Client: A tyrosine sits at one edge of this helical site, alongside a run of leucines. What do those residues ask of a nanobody? The target is a TetR family transcriptional regulator from Actinomycetes, possibly just one domain of it.

Target sequence: MTPGRRGLQPRKQPRQARAELTKQRILTAAAHVFAEYGYAAGTTNRIAERARISIGSLYQYYPNKDAILAELLIRHLAREGA

Starting nanobody: QVQLQESGGGLVQPGGSLRLSCAASGSSIRFPMEGWYRQDPGKGRELVALIYEDGTTYYAGSVKGRFTISRDNAKNTVYLEMSSLKPEDTAVYYCNALRFLRGGGFRTFWGQGTQVTVSS

In silico complex, binder last:
């Protein structure tokens, strides 16, 4: 990946890039599901369906919707700090 | 318009206890997630604890077992009970709440912060 050396932007490996794209699909789908159904009714099944992935695949990245929401917040706060 | 107001900070001795409060006004709607963060001068805000709409909680490793987050829905108030305080817990503590927006986005709200100082 990106030359793990100082002064150069680290470049993600192809596997890491694909995983990041899948995480982004999950997060985007989750935000829409939570907005549409509310958090309580925004189930991981609904998120997986909207992201067009299996529920098993979703669980490879996040154990539950609380973890998904925490990641949404973390990325949001990182963008505010930038 | 949602406003968050922290209170309960102060000066305590090591090993002491404090309870922080975060009162929300301008909304009776439950937030999907609320939390406490803390910030040392010159550094970014560090996550301390989260509480989710269903009551599930999360704690940073540095405070687990010593801090407890809870919520009183009738008062629209989130608490952080801090015990066994250490000098490294000294920081400005901020509460935060999240609300989803139509179209898949969300907005966060921050309080103004309350100072906690742990010093002998």
């Amino acid at each position: 990946m990106t030359p793990g050396r100082r002064g150069l932007q680290p470049r993600k490996q192809p596997r890491q890039a694909r995983a990041e794209l899948t995480k982004q699909r999950i997060l985007t789908a989750a935000a829409h599901v939570f907005a549409e159904y509310g958090y309580a009714a925004g189930t991981t099944n609904r998120i997986a369906e909207r992201a067009r992935i299996s529920i098993g695949s979703l669980y490879q990245y996040y154990p539950n919707k609380d973890a998904i929401l925490a990641e949404l917040l973390i990325r949001h706060l990182a963008r505010e700090g930038a | 318009q949602v406003q968050l107001q922290e209170s309960g900070g102060g000066l305590v001795q090591p090993g002491g206890s404090l309870r922080l409060s975060c009162a929300a006004s301008g909304s009776s709607i439950r937030f999907p997630m609320e939390g406490w963060y803390r910030q040392d001068p010159g550094k970014g805000r560090e996550l301390v604890a989260l509480i989710y709409e269903d009551g599930t909680t999360y704690y940073a490793g540095s405070v687990k077992g010593r801090f407890t987050i809870s919520r009183d829905n009738a008062k629209n108030t989130v608490y952080l009970e801090m015990s066994s305080l250490k000098p490294e817990d000294t920081a400005v503590y901020y509460c935060n709440a999240l609300r989803f927006l139509r179209g898949g986005g969300f907005r966060t709200f921050w309080g103004q912060g309350t100072q906690v100082t742990v010093s002998s």

Consultant: That tyrosine is the target's Y39, and the leucines are L69, L72, L73 and L77, with D66 and H76 among the polar residues nearby. Numbering is sequential along each chain, with no antibody scheme. Every structure and outcome here is a model's prediction, not a laboratory measurement. Each variant is compared with the parent sequence, the best design up to that point.

Client: What does Y52R+G104P do to the nanobody?

Consultant: In CDR2, Y52 lies against the target's Y39, D66 and L69 and hydrogen-bonds to the D66 backbone, while G104 in CDR3 grazes A31, H32 and A35. The variant ranks lower. It has no reliable predicted placement, so neither the lost ring nor the stiffened loop can be singled out.

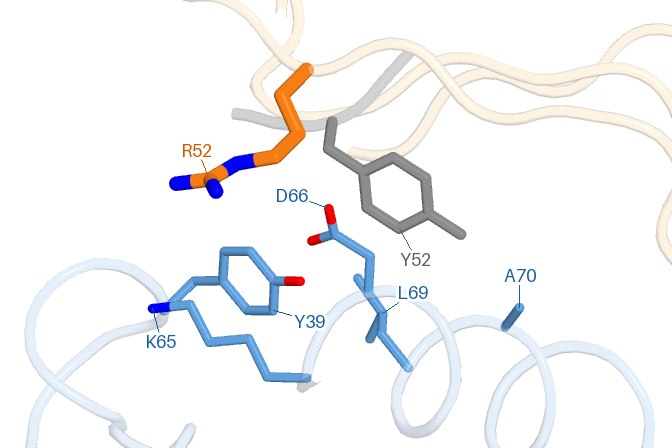
Y52R near the target's Y39, D66 and L69, with the old side chain gray, the new one orange and target residues blue. Here and below, any dashes link polar atoms that lie close in one sampled model; a bond that most other predictions lack is treated as absent in the text.

Client: And M33L?

Consultant: M33 in CDR1 rests on the target's L69, A70 and L73. Predicted binding is stronger, and M33L enters the parent sequence. Leucine gives up A70 but keeps L69 and L73, where a less flexible hydrophobic side chain may settle more readily.

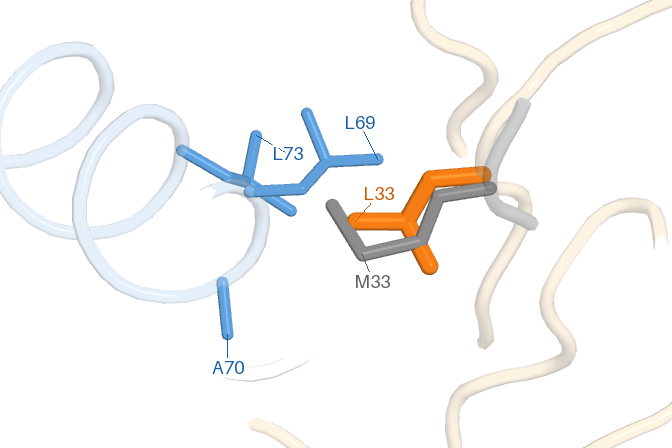
M33L beside the target's L69, A70 and L73.

Client: How does F106L fare?

Consultant: F106 in CDR3 leans on the target's L72 and H76. The calculation favors the replacement, so it is carried forward too. L106 has the same partners, which suggests that an aromatic ring is unnecessary and a smaller side chain fits more comfortably.

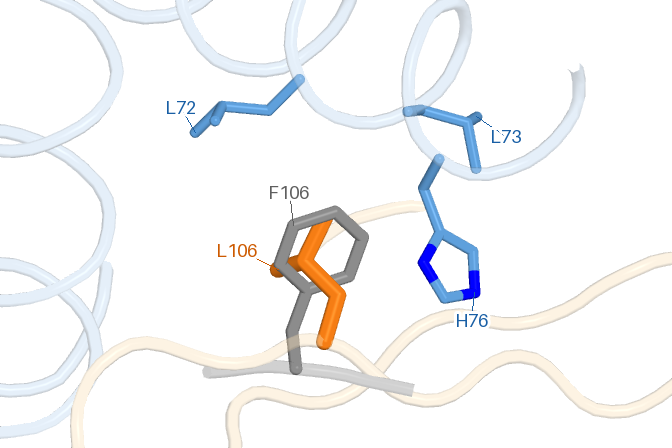
F106L with the target's L72, L73 and H76.

Client: What about L101W?

Consultant: L101 in CDR3 only brushes the target's A35. The ranking is essentially unchanged, and the parent sequence stays. Tryptophan makes the same glancing contact, so its bulk seems to go unused, although the neighboring F100 now reaches the target's A31 and L72.

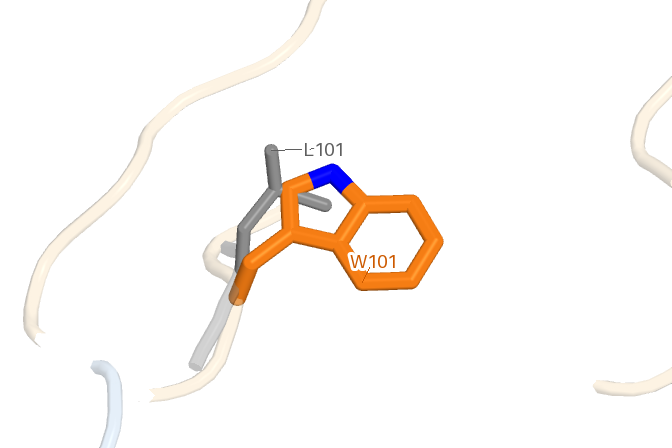
L101W, with no target residue near enough to be drawn.

Client: And tryptophan one position earlier, F100W?

Consultant: F100 nestles among the target's F34, A35 and L69. This variant ranks far lower. W100 keeps those partners and adds A31 and L72, but the binder's L98 loses L69. The larger ring probably crowds its surroundings, a reminder that touching more need not mean fitting better.

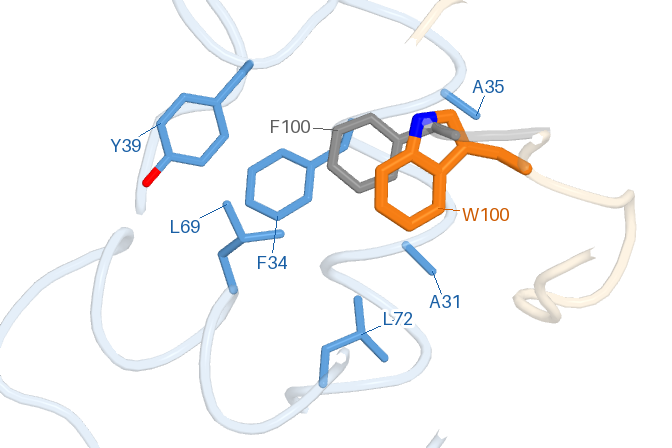
F100W among the target's A31, F34, A35, Y39, L69 and L72.

Client: What happens with G104N?

Consultant: G104 passes lightly over the target's A31, H32 and A35. The replacement is expected to hurt. Asparagine skims only H32, and the binder's Y52 loses Y39, though F100 gains A31 and L72 and T108 forms a hydrogen bond to H76. The loop may need glycine's small size or backbone freedom, which would also fit the earlier proline variant.

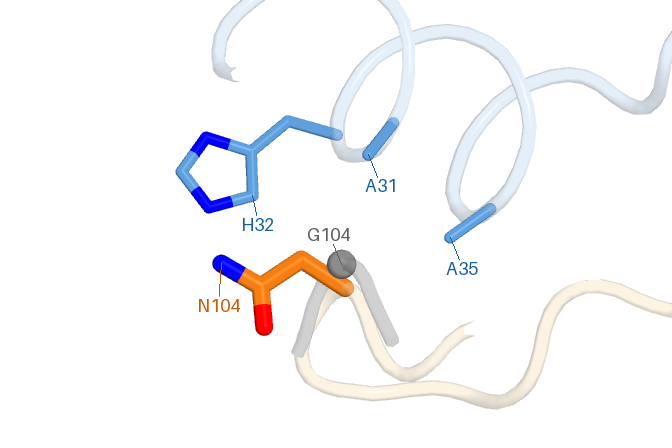
G104N near the target's A31, H32 and A35.

Client: What does E53F do in CDR2?

Consultant: E53 has only a faint contact with the target's Y39 and A40. The variant ranks about level and is not kept. F53 settles against both, while the binder's P32 gains L69 and F100 gains A31 and L72. However, Y52 loses Y39 and its bond to the D66 backbone, so gains and losses may cancel.

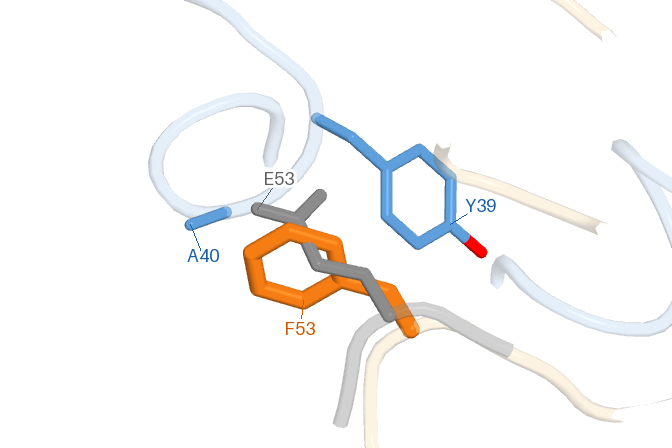
E53F beside the target's Y39 and A40.

Client: How about Y52M?

Consultant: Y52 spans the target's Y39, D66 and L69, with its hydrogen bond to the D66 backbone. Predicted binding is much weaker. Methionine still meets D66 and L69 but has neither the Y39 contact nor the bond. A flexible chain is apparently a poor substitute for a broad, rigid ring here.

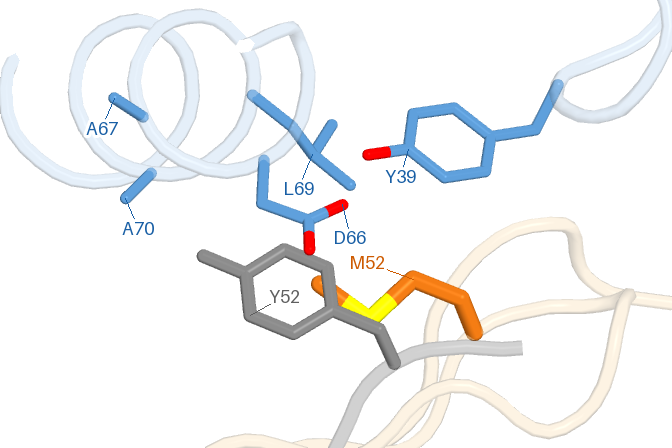
Y52M with the target's Y39, D66, A67, L69 and A70.

Client: And P32S+E53K?

Consultant: P32 in CDR1 sits against the target's Y39, and E53 grazes Y39 and A40. The calculation strongly disfavors the pair. Neither new residue holds a consistent contact, the binder's L33 loses L73, and Y52 lets go of D66, hydrogen bond included. Removing proline from the tyrosine ring or reversing the charge could each unsettle the interface, and this variant cannot separate them.

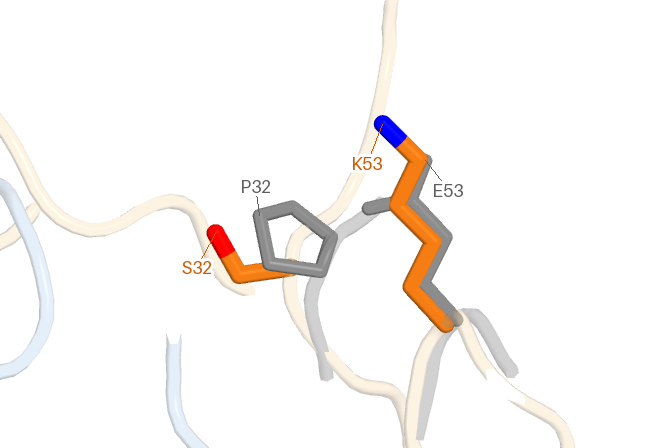
P32S+E53K, with the old binder laid onto the new pose and no target residue near enough to be drawn.

Client: What about L33F+L50D?

Consultant: L33 covers the target's L69 and L73, and L50 in CDR2 just reaches L73. Together the replacements are expected to hurt badly. F33 keeps the same leucines, D50 has no lasting contact, and F100 picks up A31 and L72. The contacts alone don't explain the drop, though an oversized ring or a charge beside a hydrophobic patch might.

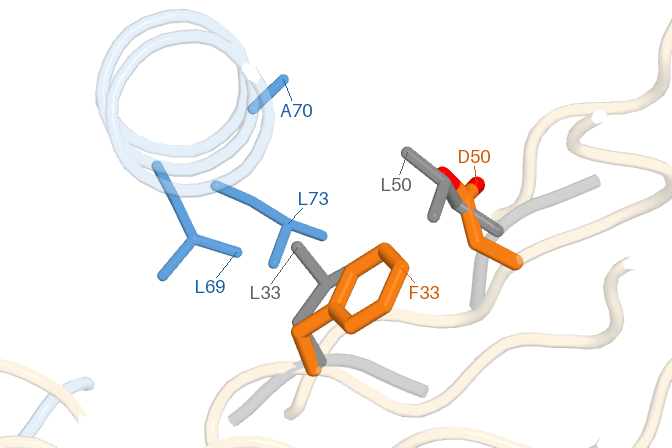
L33F+L50D near the target's L69, A70 and L73.

Client: How does L98Y+T108Y come out?

Consultant: Both positions are in CDR3. L98 rests on the target's L69 and L73, while T108 lies against H76 and L77 and hydrogen-bonds to E80. The variant ranks far below the parent sequence. No dependable bound arrangement emerges. The tyrosines may be too bulky for positions so close to the helix, but either could be responsible.

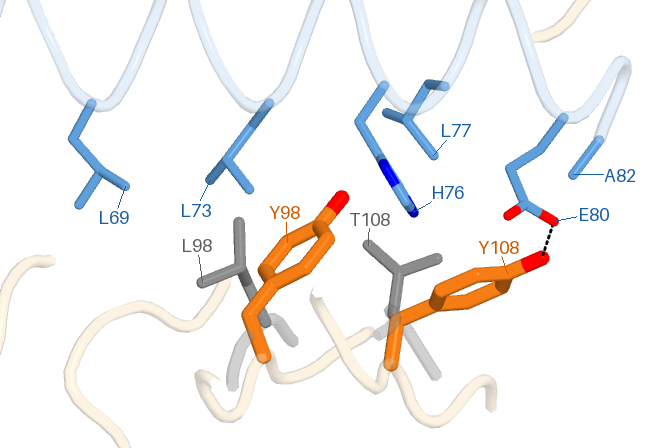
L98Y+T108Y with the target's L69, L73, H76, L77, E80 and A82.

Client: What of Y52F+D54G?

Consultant: Y52 touches the target's Y39, D66 and L69 and bonds to the D66 backbone, while D54 in CDR2 puts a negative charge near the equally negative D66. This variant ranks higher, and both replacements join the parent sequence. F52 retains D66 and L69, without Y39 or the bond, and G54 makes no persistent contact. The binder's T56 now hydrogen-bonds to D66, and F100 gains A31. Relief of charge repulsion is a plausible reason, though this pair alone cannot assign credit.

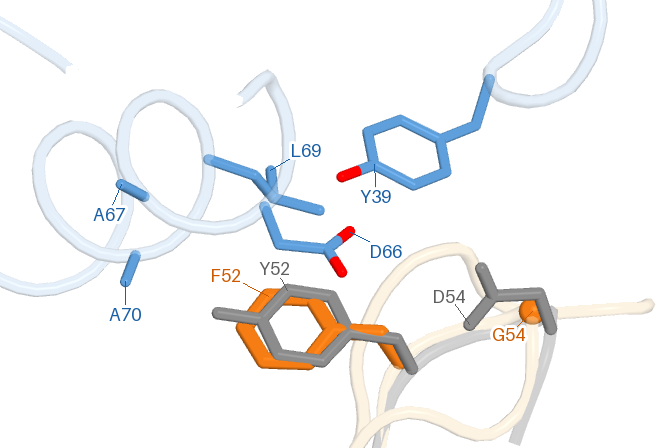
Y52F+D54G near the target's Y39, D66, A67, L69 and A70.

Client: Does R99S matter?

Consultant: R99 is in CDR3 but has no regular partner on the target. Predicted binding hardly moves, so arginine stays. Serine finds no partner either, suggesting that this side chain and its charge contribute little to the interface.

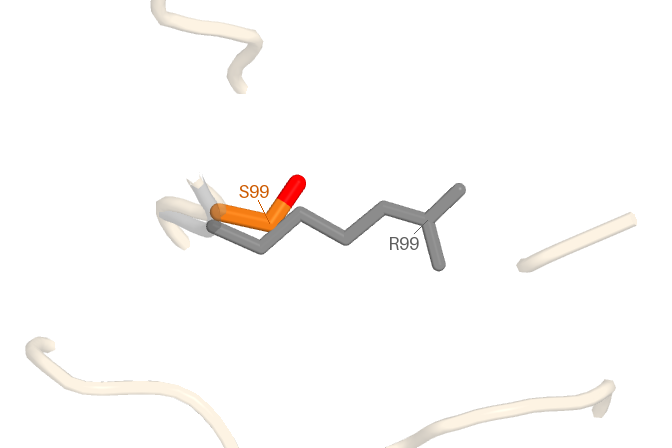
R99S, with no target residue close enough to show.

Client: And S28A?

Consultant: S28 in CDR1 makes no sustained contact with the target. The calculation is indifferent, and the replacement is not adopted. Alanine also stays clear of the target, so the missing hydroxyl presumably has no role there.

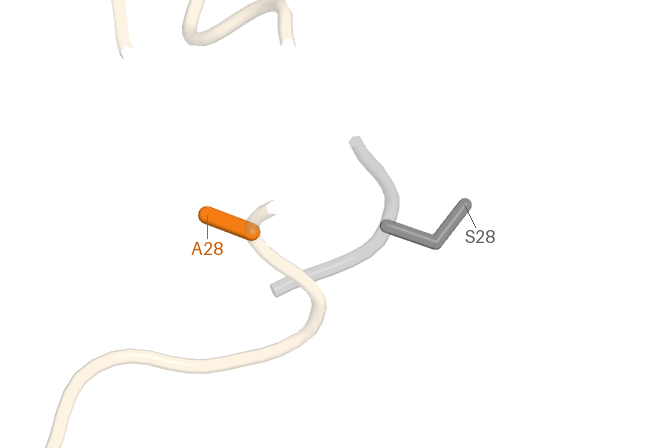
S28A, with the old binder laid onto the new pose and no target residue close enough to show.

Client: What does L101N do?

Consultant: L101 has just its light touch on the target's A35. The variant ranks about the same, leaving the parent sequence as it is. Asparagine skims A35 as well. With both a large aromatic and a small polar residue tolerated, this position looks peripheral.

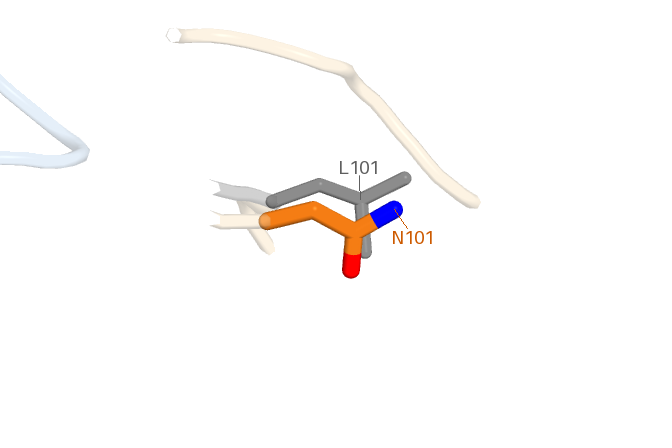
L101N, shown with no target residue within drawing range.

Client: What if the hydroxyl returns, with F52Y?

Consultant: F52 lies against the target's D66 and L69. Predicted binding is about equal, and phenylalanine remains. Tyrosine keeps those contacts and restores the bond to the D66 backbone, to no evident benefit. So the ring seems to matter more than the hydroxyl. Since this variant differs from the previous parent sequence only by D54G, it also points to that replacement as the source of the earlier gain.

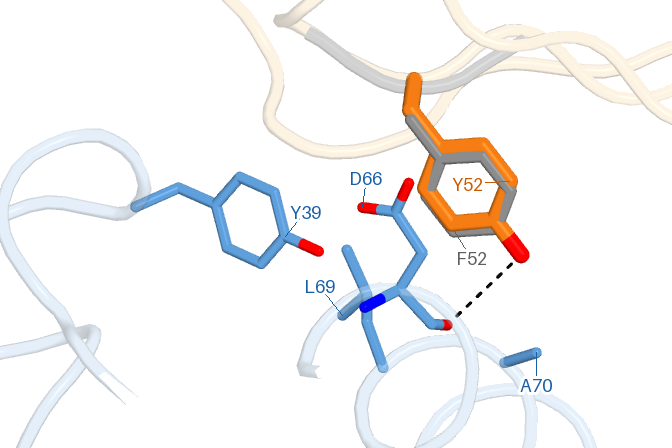
F52Y beside the target's Y39, D66, L69 and A70.

Client: And F52N+E53V?

Consultant: F52 covers the target's D66 and L69, and in this parent sequence E53 rests on Y39. The pair is heavily disfavored by the calculation. V53 still meets Y39, while N52 hydrogen-bonds to D66 but abandons L69. Losing the ring is the likelier cause, given the methionine result, though valine may share the blame.

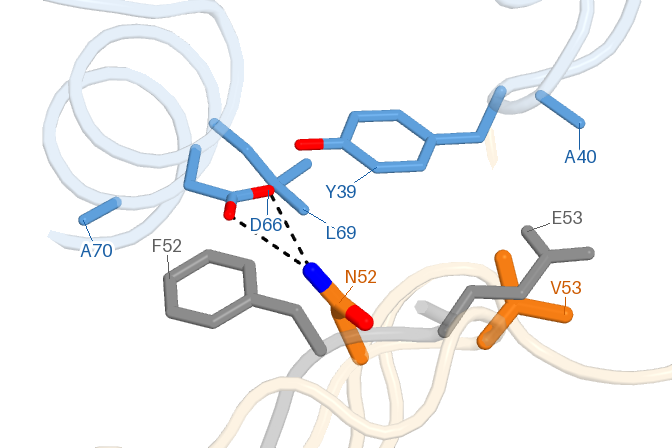
F52N+E53V with the target's Y39, A40, D66, L69 and A70.

Client: How does L106I compare?

Consultant: L106 sits against the target's L72 and H76. The ranking shows no real difference, so leucine is retained. Isoleucine reaches the same residues, which suggests that moderate size and hydrophobicity count for more than where the side chain branches.

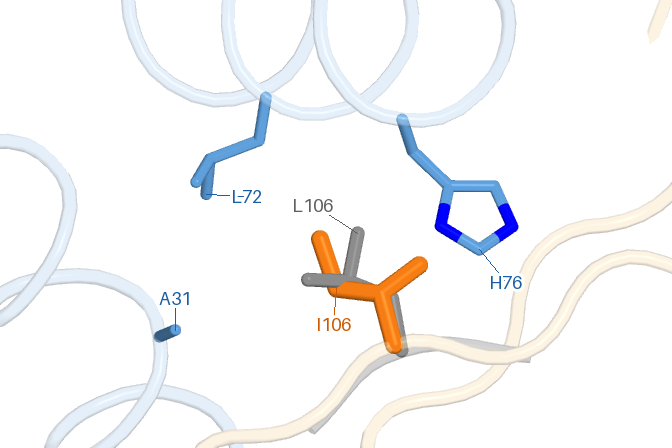
L106I near the target's A31, L72 and H76.

Client: Which design comes out best overall?

Consultant: The one carrying M33L+F106L+Y52F+D54G. It ranks far higher than the starting nanobody, and its interface is predicted with confidence.

Final sequence: QVQLQESGGGLVQPGGSLRLSCAASGSSIRFPLEGWYRQDPGKGRELVALIFEGGTTYYAGSVKGRFTISRDNAKNTVYLEMSSLKPEDTAVYYCNALRFLRGGGLRTFWGQGTQVTVSS

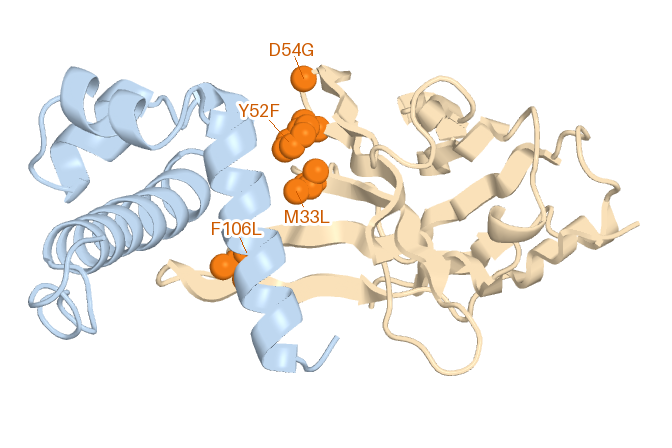
The whole final complex, with the target pale blue, the binder pale orange and side chains that differ from the start as orange spheres.

Client: So what does this target want from a binder?

Consultant: The predictions favor closely fitted hydrophobic side chains along its leucine-rich helix. The binder's L33 and L98 cover the target's L69 and L73, leucine or isoleucine at 106 meets L72 and H76, and the framework's Y37 and W110 rest on L77. Position 100 suits phenylalanine, set among A31, F34, A35 and L69. Position 52 does best with an aromatic ring, phenylalanine or tyrosine, over D66 and L69, while P32 and E53 lie against Y39.

Polar contacts border this core in the model: the binder's T56 bonds to D66, T108 to E80, and the G103 backbone to H32. The calculation prefers glycine to aspartate at 54, near the target's D66, and favors keeping glycine at 104. Positions 28, 99 and 101 tolerate the replacements tried.

The predictions argue against extra bulk at 100, a return to phenylalanine at 106, and losing the ring at 52. They also disfavor P32S+E53K, L33F+L50D and L98Y+T108Y, though only as pairs. Overall, they favor side chains sized to fit the hydrophobic surface, with no like charge facing D66.